Biochemist: The target is a periplasmic protein from Sulfurimonas, possibly a single domain of it: MRNIIISALLATALIAVDYSNMSIQELKNHRGGVAPEDKSAFKAAMKAKMQALSPEERKIEKEEMHAFKASILSTTPEKIAEFEAKMKSLTPERKNALKTKMSSLSMEEKFAFKTKMISMTSQELVQRADELIKEKQVQIK

The starting antibody Fv, with heavy (HC) and light (LC) chains each numbered sequentially, is: VH: QVQLQQSGPELVRPGVSVKISCKGSGYFSSMSDIHWVKQSHAESLEWIGVIDPDTGKTNYNQKFKDKATMTVDISSSTAYLELARLTSEDSAIYYCARNSFILDAFDYWGQGTLVTVSS VL: DIVMTQTPKFLLVSAGDKVTITCKASQSIEEYLTWYQQKPGQSPKLLIYYAYIRYAGVPDRFTGSGYGTDFTFTISTVQAEDLAVYFCQQNYSGPFTFGGGTKVEIK

A model of the two together, with the target as the first chain:
Amino acid sequence: MRNIIISALLATALIAVDYSNMSIQELKNHRGGVAPEDKSAFKAAMKAKMQALSPEERKIEKEEMHAFKASILSTTPEKIAEFEAKMKSLTPERKNALKTKMSSLSMEEKFAFKTKMISMTSQELVQRADELIKEKQVQIK
Amino acid sequence: QVQLQQSGPELVRPGVSVKISCKGSGYFSSMSDIHWVKQSHAESLEWIGVIDPDTGKTNYNQKFKDKATMTVDISSSTAYLELARLTSEDSAIYYCARNSFILDAFDYWGQGTLVTVSS
Amino acid sequence: DIVMTQTPKFLLVSAGDKVTITCKASQSIEEYLTWYQQKPGQSPKLLIYYAYIRYAGVPDRFTGSGYGTDFTFTISTVQAEDLAVYFCQQNYSGPFTFGGGTKVEIK
Repeated sequence: MRNIIISALLATALIAVDYSNMSIQELKNHRGGVAPEDKSAFKAAMKAKMQALSPEERKIEKEEMHAFKASILSTTPEKIAEFEAKMKSLTPERKNALKTKMSSLSMEEKFAFKTKMISMTSQELVQRADELIKEKQVQIK
Repeated sequence: QVQLQQSGPELVRPGVSVKISCKGSGYFSSMSDIHWVKQSHAESLEWIGVIDPDTGKTNYNQKFKDKATMTVDISSSTAYLELARLTSEDSAIYYCARNSFILDAFDYWGQGTLVTVSS
Repeated sequence: DIVMTQTPKFLLVSAGDKVTITCKASQSIEEYLTWYQQKPGQSPKLLIYYAYIRYAGVPDRFTGSGYGTDFTFTISTVQAEDLAVYFCQQNYSGPFTFGGGTKVEIK
């Protein structure tokens, strides 16, 4: 048994997730599914794989990443205006919770988060903000 | 549609203060930070600072900390820039601009307020 | 403060020419670089954000590229209505500084 609960979590981390041995494509497939405590290791592995590419290959990967970011943030003034109207109904505390969450995210996660927020209803935004406020209060306690 | 309407031109003597207004419409007053920018001539833009219209919290460019005071009146959706102890070096066009939370860029600008300090 | 060095300061070109403007940051700003257009008598207008993403309604002849410290703005085939001053701005760290501008004239 010896630390079965801890060993089960550690065995999963030790066996299932070793980002340093993944190919660049395997790392790309894990994007968005990386646990918060693993983000530093994932980022280091991605950087190392990018540095190992030839200059031409690295340019291609950067262009693909830029295209991905652009597709996420490709939004019209009309959609932005709709989002701003929904945000107008939020309290300053709720607005700040959403801003704070976004500032803690990686660039790829920020783009995904912004896109999802644009698609949310006002009620969904309130619910998301209240979840974030509750999470912060639990962590402080 | 978002519009930022600024107060009209100011012609003042050295040593006085001036207070410029920037009134937002549409969706201006929600998540957007309000920035102020000085244009001394066609090729000189300087960032003065930013104010959160919901809380009134400010962050100033150190260069303007003793010159500029930013405030907001939430009930009227109006931001203000007050410039103190004016000199000829303060003669410029002053813009307010909205920073888009989504774009991280100034997507809307006021029409500008010309301040002229005559000797 | 992050210094933004923009070159050239002035371009006189013919309609149909390619315009290239560069902006160099004194330290890395990642992709937090914005390009504005200011036509005579007007306020600045957003063209490109995050170094390479065109704002809605901006024609595809306007492009941007770069990461870190070196950034490029291009007008592939300049038109008469493109007469303006162009500015870069970094949005990475306050104070959010501007480049010195590039005046583009069409002749």

Structural biologist: Every structure and outcome here comes from computation, and none from measurement.

Biochemist: What does HC p.Ser30Tyr do, in CDR-H1?

Structural biologist: Serine grazes target Met87, Lys88 and Lys95. Predicted binding is about unchanged, so the parent stays. Tyrosine hydrogen-bonds to target Glu84 and rests against Lys88, without evident benefit.

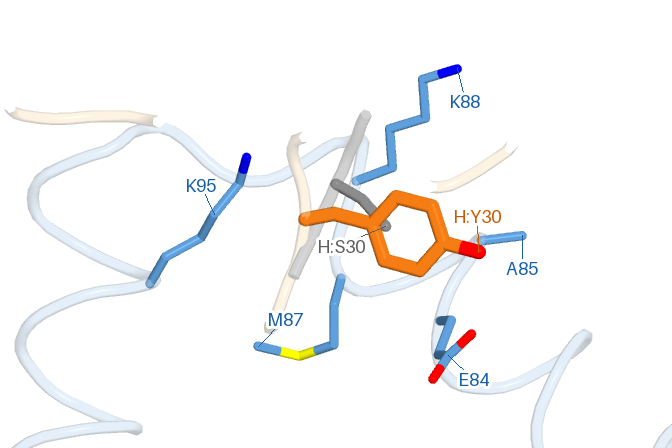
HC p.Ser30Tyr near target Glu84 and Lys88, with the old side chain gray, the new orange and target residues blue. Throughout, dashed lines are the polar contacts of just the one model drawn; a bond that most other predictions lack is treated as absent in the text.

Biochemist: And HC p.Phe101Asn with p.Leu103Ile, in CDR-H3?

Structural biologist: Phe101 lies against target Lys99 and Met102, while Leu103 brushes target Ile80. The mutant comes out behind in the prediction, with no reliable placement. Losing the hydrophobic ring is a plausible cause, but the edits aren't separated.

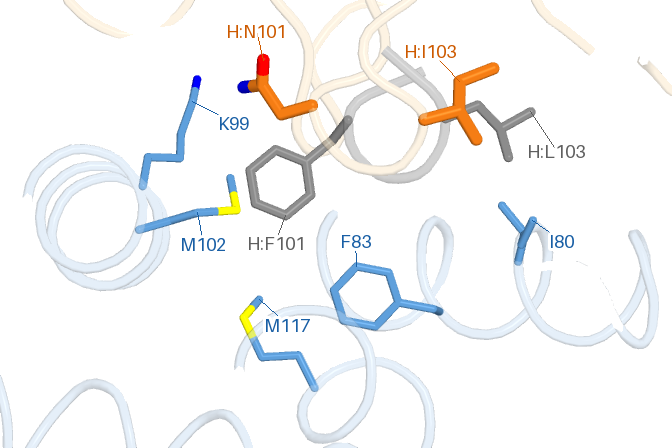
HC p.Phe101Asn and p.Leu103Ile with target Ile80, Lys99 and Met102.

Biochemist: What about LC p.Tyr50Trp, in CDR-L2?

Structural biologist: Tyrosine contacts target Leu73 and Phe111 and hydrogen-bonds to Lys114. The prediction is level, and the parent stands. Tryptophan keeps that packing and reaches target Lys69, suggesting that a large ring can do without the hydrogen bond.

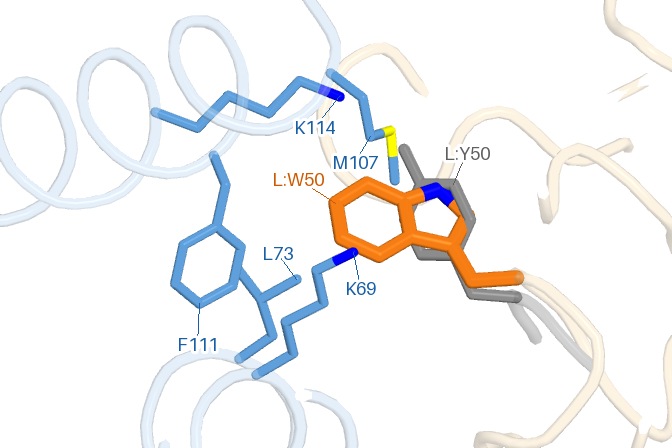
LC p.Tyr50Trp with target Lys69, Leu73, Phe111 and Lys114.

Biochemist: Suppose we combine HC p.Ser30Arg, p.Phe101Tyr and p.Ile102Leu?

Structural biologist: Ser30 and Phe101 sit as before. Ile102 nestles against target Phe83, Lys114 and Ile118, its backbone hydrogen-bonding to Lys114. The combination is predicted to impair binding, and no dependable pose emerges. Perhaps CDR-H3 needs a precise fit, or arginine is repelled by nearby target lysines.

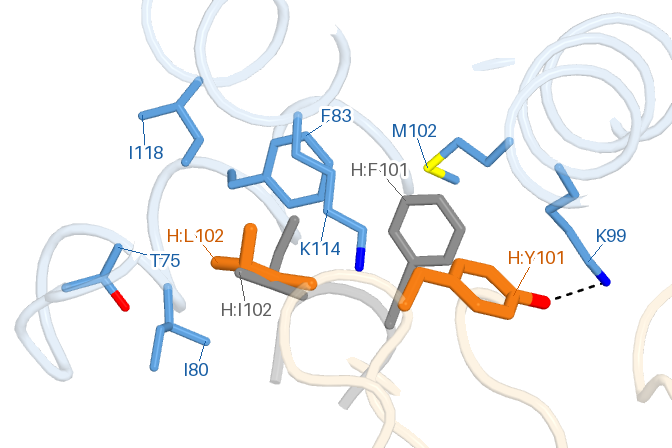
HC p.Phe101Tyr and p.Ile102Leu with target Phe83, Met102 and Ile118.

Biochemist: How does LC p.Tyr32Thr with p.Tyr52Arg fare?

Structural biologist: Tyr32, in CDR-L1, leans on target Met107, and Tyr52, in CDR-L2, on target His66. The mutant comes out ahead in the prediction and becomes the parent. Threonine hardly reaches Met107, while arginine spans target His66 and Ala70. LC Glu31 gains target Phe111, and LC Tyr67 gains His66. Shedding bulky rings may let the chain settle closer.

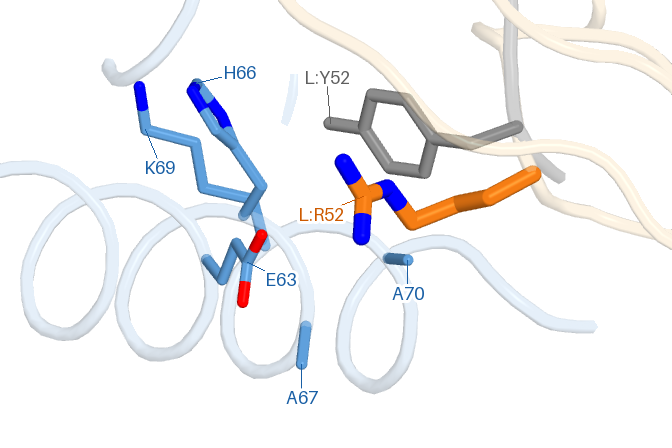
LC p.Tyr52Arg with target His66 and Ala70.

Biochemist: What happens with HC p.Ser32His and LC p.Tyr50Thr?

Structural biologist: Ser32, in CDR-H1, skims target Glu84, and Tyr50 still contacts target Leu73, Phe111 and Lys114. Binding is predicted to suffer. Histidine hydrogen-bonds to Glu84, but threonine only grazes Leu73. The pose moves, and HC Asp54 loses its salt bridge to target Lys95. Since tryptophan is tolerated at LC 50, lost bulk is a reasonable suspect.

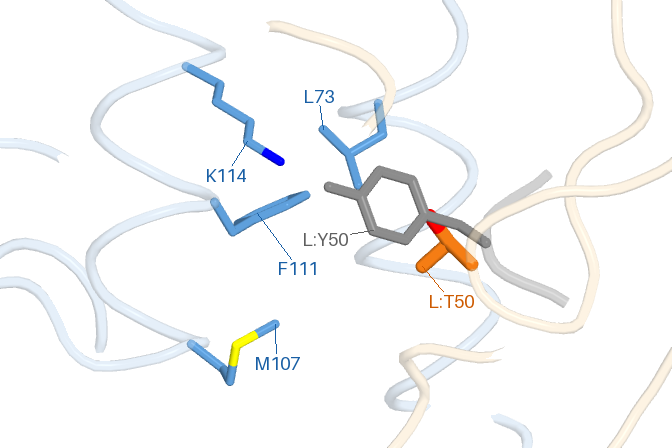
LC p.Tyr50Thr with target Leu73, Phe111 and Lys114.

Biochemist: And LC p.Asn91Tyr, in CDR-L3?

Structural biologist: Asparagine has no lasting contact with the target. The mutant falls behind in the prediction. Tyrosine has none either, so contacts don't explain it.

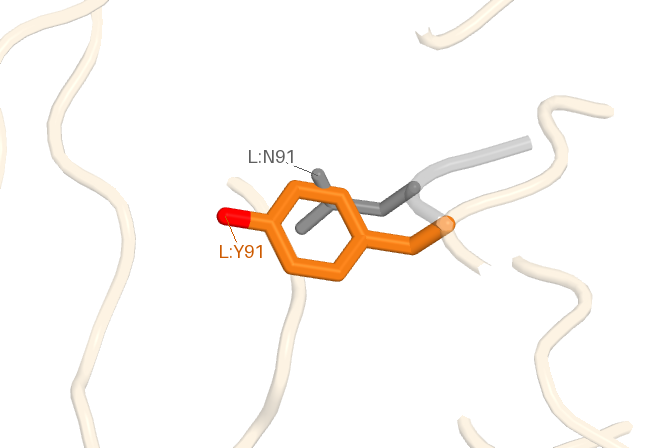
LC p.Asn91Tyr, with no target residue close enough to draw.

Biochemist: What of HC p.Ile102Glu with p.Asp104Trp, in CDR-H3?

Structural biologist: Ile102 sits among target Ile80, Phe83, Lys114 and Ile118, and Asp104 forms a salt bridge with Lys114. The pair is predicted to impair binding severely, leaving the pose uncertain. Putting a charge in a greasy site and removing a salt bridge could each be costly.

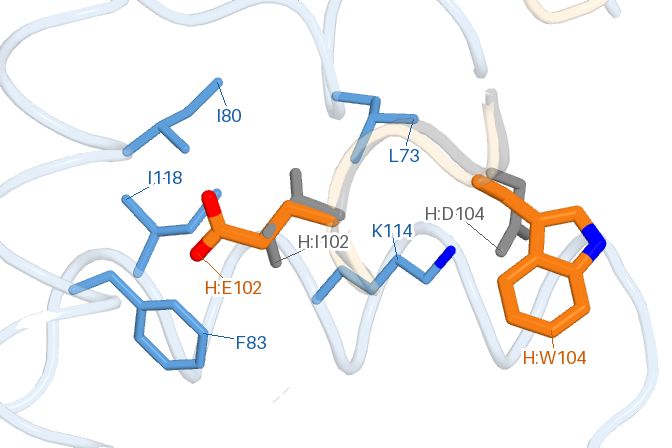
HC p.Ile102Glu and p.Asp104Trp, laid onto the parent's pose, with target Ile80, Phe83 and Lys114.

Biochemist: How about HC p.Asp52Tyr with LC p.Thr32Met?

Structural biologist: Asp52, in CDR-H2, pairs with the charge of target Lys99, while Thr32 brushes target Met107. This mutant lands far behind in the prediction, without a trustworthy pose. I suspect the lost charge pair, though methionine may contribute.

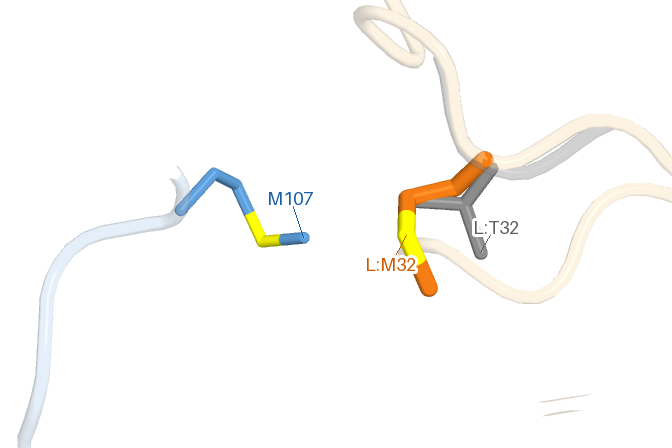
LC p.Thr32Met with target Met107.

Biochemist: What does HC p.Asp104Glu do?

Structural biologist: Aspartate holds the salt bridge to target Lys114. The edit is predicted to improve binding and is carried forward. Glutamate keeps the bridge and also lies along that lysine, while HC Tyr27 gains target Glu84. The extra methylene probably gives the charge a more comfortable reach.

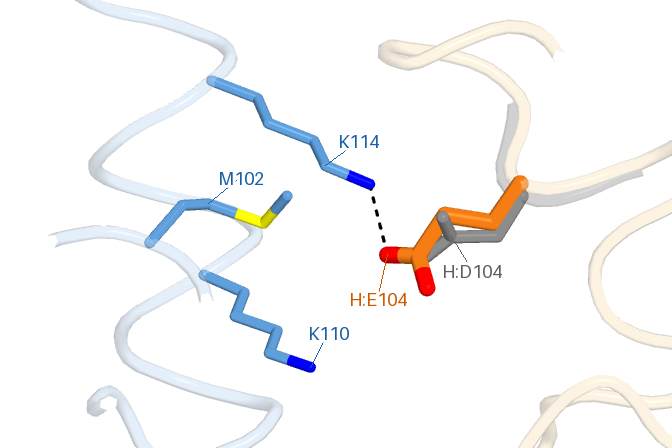
HC p.Asp104Glu with target Met102, Lys110 and Lys114.

Biochemist: And HC p.Met31Gly with LC p.Arg52Phe?

Structural biologist: Met31, in CDR-H1, contacts target Met87, Lys95 and Lys99, with a backbone hydrogen bond to Lys99. Arg52 by now only skims target Ala67. The prediction puts this mutant ahead, making it the parent. The pose shifts, and phenylalanine meets target Phe68 and Met107. Glycine makes little contact, but HC Phe101 gains target Met87 and Leu98, perhaps using the vacated room. Either edit could drive the gain, which comes despite HC Glu104 losing its bridge to target Lys114.

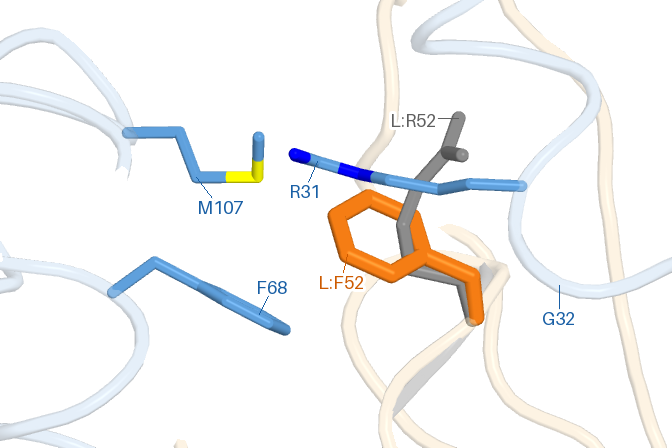
LC p.Arg52Phe, with the old binder laid onto the new pose, beside target Phe68 and Met107.

Biochemist: What about HC p.Phe28Gln, p.Ser29Leu and p.Phe101His together?

Structural biologist: In CDR-H1, Phe28 grazes target Lys88, and the Ser29 backbone hydrogen-bonds to target Lys95. Phe101 is surrounded by target Phe83, Met87, Leu98, Lys99, Met102 and Met117. Predicted binding drops sharply, and no pose is convincing. Polar histidine probably suits that oily pocket poorly, though the other edits may matter too.

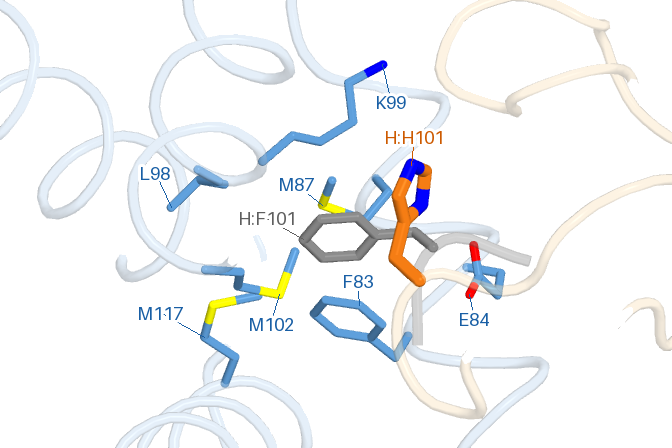
HC p.Phe101His with target Phe83, Met87, Leu98 and Met102.

Biochemist: And HC p.Asn99Glu, in CDR-H3?

Structural biologist: Asparagine makes no persistent target contact. The prediction hardly moves, so the parent remains. Glutamate finds no partner on the target either.

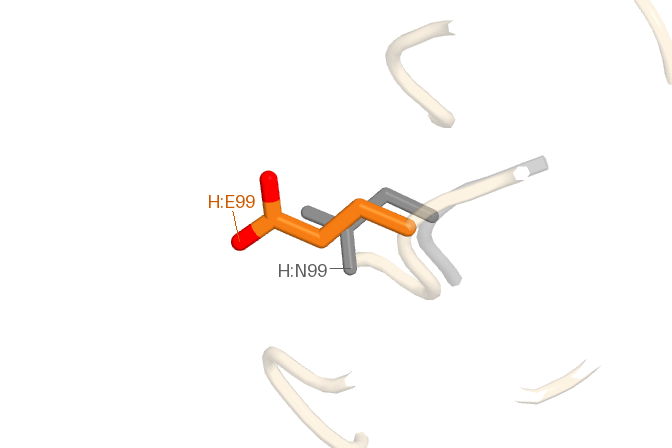
HC p.Asn99Glu, with no target residue within drawing range.

Biochemist: How does HC p.Ser30Phe with p.Phe101Leu do?

Structural biologist: Ser30 now rests on target Glu84, and Phe101 fills its pocket. The mutant comes out far behind in the prediction. In a shifted pose, Phe30 merely brushes target Lys88. Leucine retains target Phe83, Lys99 and Met102 but misses Met87, Leu98 and Met117. Hydrophobicity alone may be insufficient there, although the edit at 30 clouds the comparison.

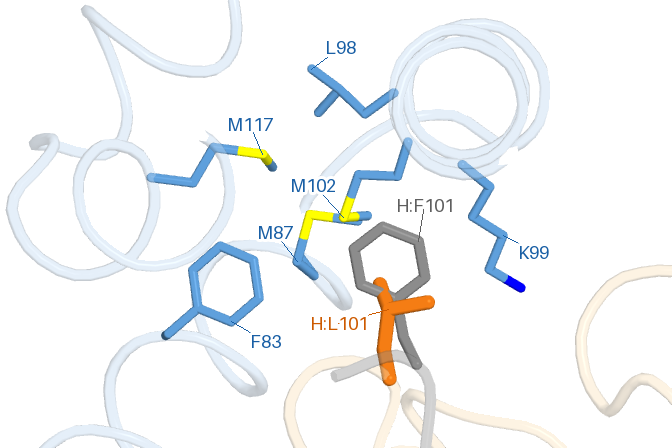
HC p.Phe101Leu with target Phe83, Met87, Leu98 and Met117.

Biochemist: What follows from HC p.Ile102Phe with LC p.Phe96Ala?

Structural biologist: Ile102 holds target Ile80, Phe83, Lys114 and Ile118, while Phe96, in CDR-L3, has no stable target contact. Predicted binding is much the same, and neither edit is kept. The pose adjusts, with Phe102 preserving those contacts and adding target Leu73, and Ala96 staying clear. The site apparently accepts a larger hydrophobe.

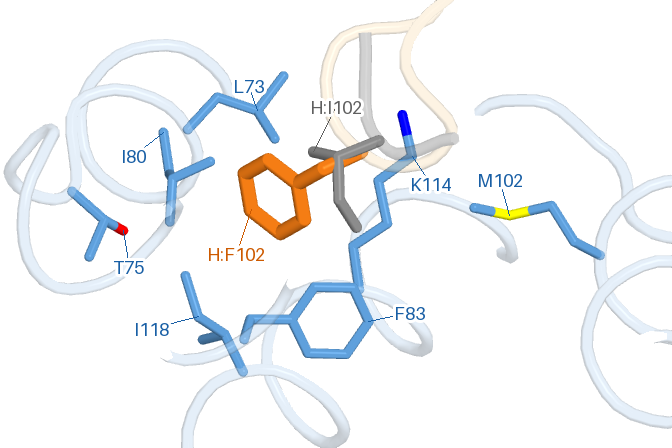
HC p.Ile102Phe with target Leu73, Ile80, Phe83 and Ile118.

Biochemist: And LC p.Thr32Lys, p.Asn91Tyr and p.Gly94Tyr, in CDR-L1 and CDR-L3?

Structural biologist: None of the old residues steadily touches the target. Together the edits are predicted to improve binding, giving a new parent. The replacements stay clear too, but HC Asp54 gains target Pro92 and LC Tyr50 regains target Phe111. The effect may be indirect, through loop shape. Tyr91 alone fell behind in an earlier parent, so context seems to matter.

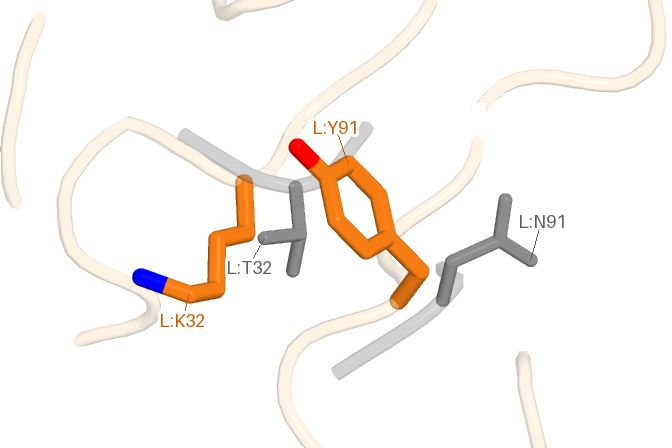
LC p.Thr32Lys and p.Asn91Tyr, with no target residue near enough to show.

Biochemist: What about HC p.Asp54Leu, in CDR-H2?

Structural biologist: Aspartate lies against target Pro92 and Lys95, forming a salt bridge with the lysine. The edit is predicted to impair binding. Leucine still touches Lys95 but cannot pair with its charge, which likely explains the loss. HC Phe101 also loses target Met117.

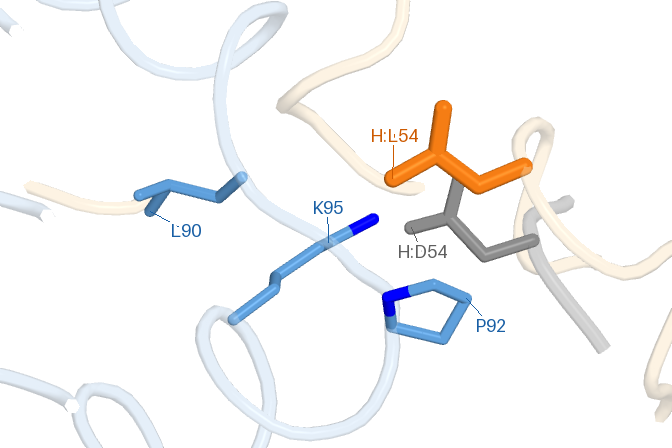
HC p.Asp54Leu with target Pro92 and Lys95.

Biochemist: Which design is best overall?

Structural biologist: The current parent comes out far ahead of the start, with a confidently predicted interface. It carries HC p.Met31Gly and p.Asp104Glu, plus LC p.Tyr32Lys, p.Tyr52Phe, p.Asn91Tyr and p.Gly94Tyr.

Its sequence is: VH: QVQLQQSGPELVRPGVSVKISCKGSGYFSSGSDIHWVKQSHAESLEWIGVIDPDTGKTNYNQKFKDKATMTVDISSSTAYLELARLTSEDSAIYYCARNSFILEAFDYWGQGTLVTVSS VL: DIVMTQTPKFLLVSAGDKVTITCKASQSIEEKLTWYQQKPGQSPKLLIYYAFIRYAGVPDRFTGSGYGTDFTFTISTVQAEDLAVYFCQQYYSYPFTFGGGTKVEIK

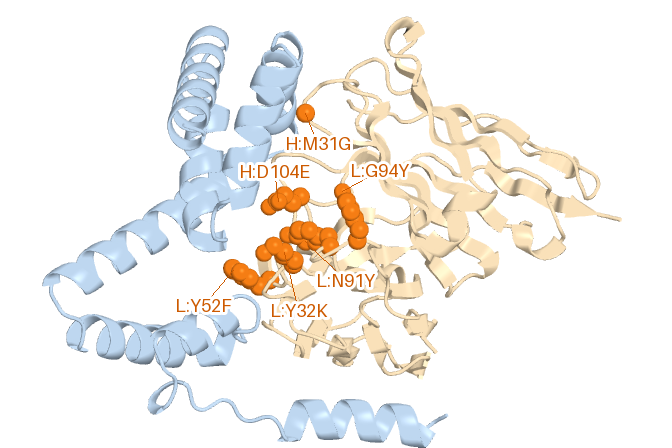
The final complex, with the target pale blue, the binder pale orange and side chains that differ from the start as orange spheres.

Biochemist: So what does this target want from a binder?

Structural biologist: The predictions favor a hydrophobic CDR-H3 tip ringed by acids. HC Phe101 fills the pocket around target Phe83, Met87, Leu98, Met102 and Met117. Every mutant replacing it falls behind, though always alongside other edits. HC 102 suits isoleucine, or apparently phenylalanine, against target Ile80, Phe83 and Ile118.

Around them, HC Asp33 and Asp52 pair with target Lys99, HC Asp54 with target Lys95, and HC Glu104 with target Lys110 in the final pose. The evidence is cleanest for an acid at 54 and the longer acid at 104.

On the light chain, the predictions favor a large aromatic at 50, and the best design has Phe52 and Ile53 covering the patch around target Phe68, Met107 and Phe111. Glycine at HC 31 may leave useful room. Avoid polar or smaller residues at the CDR-H3 tip, removing the lysines' acidic partners, and assuming that an added contact means better predicted binding.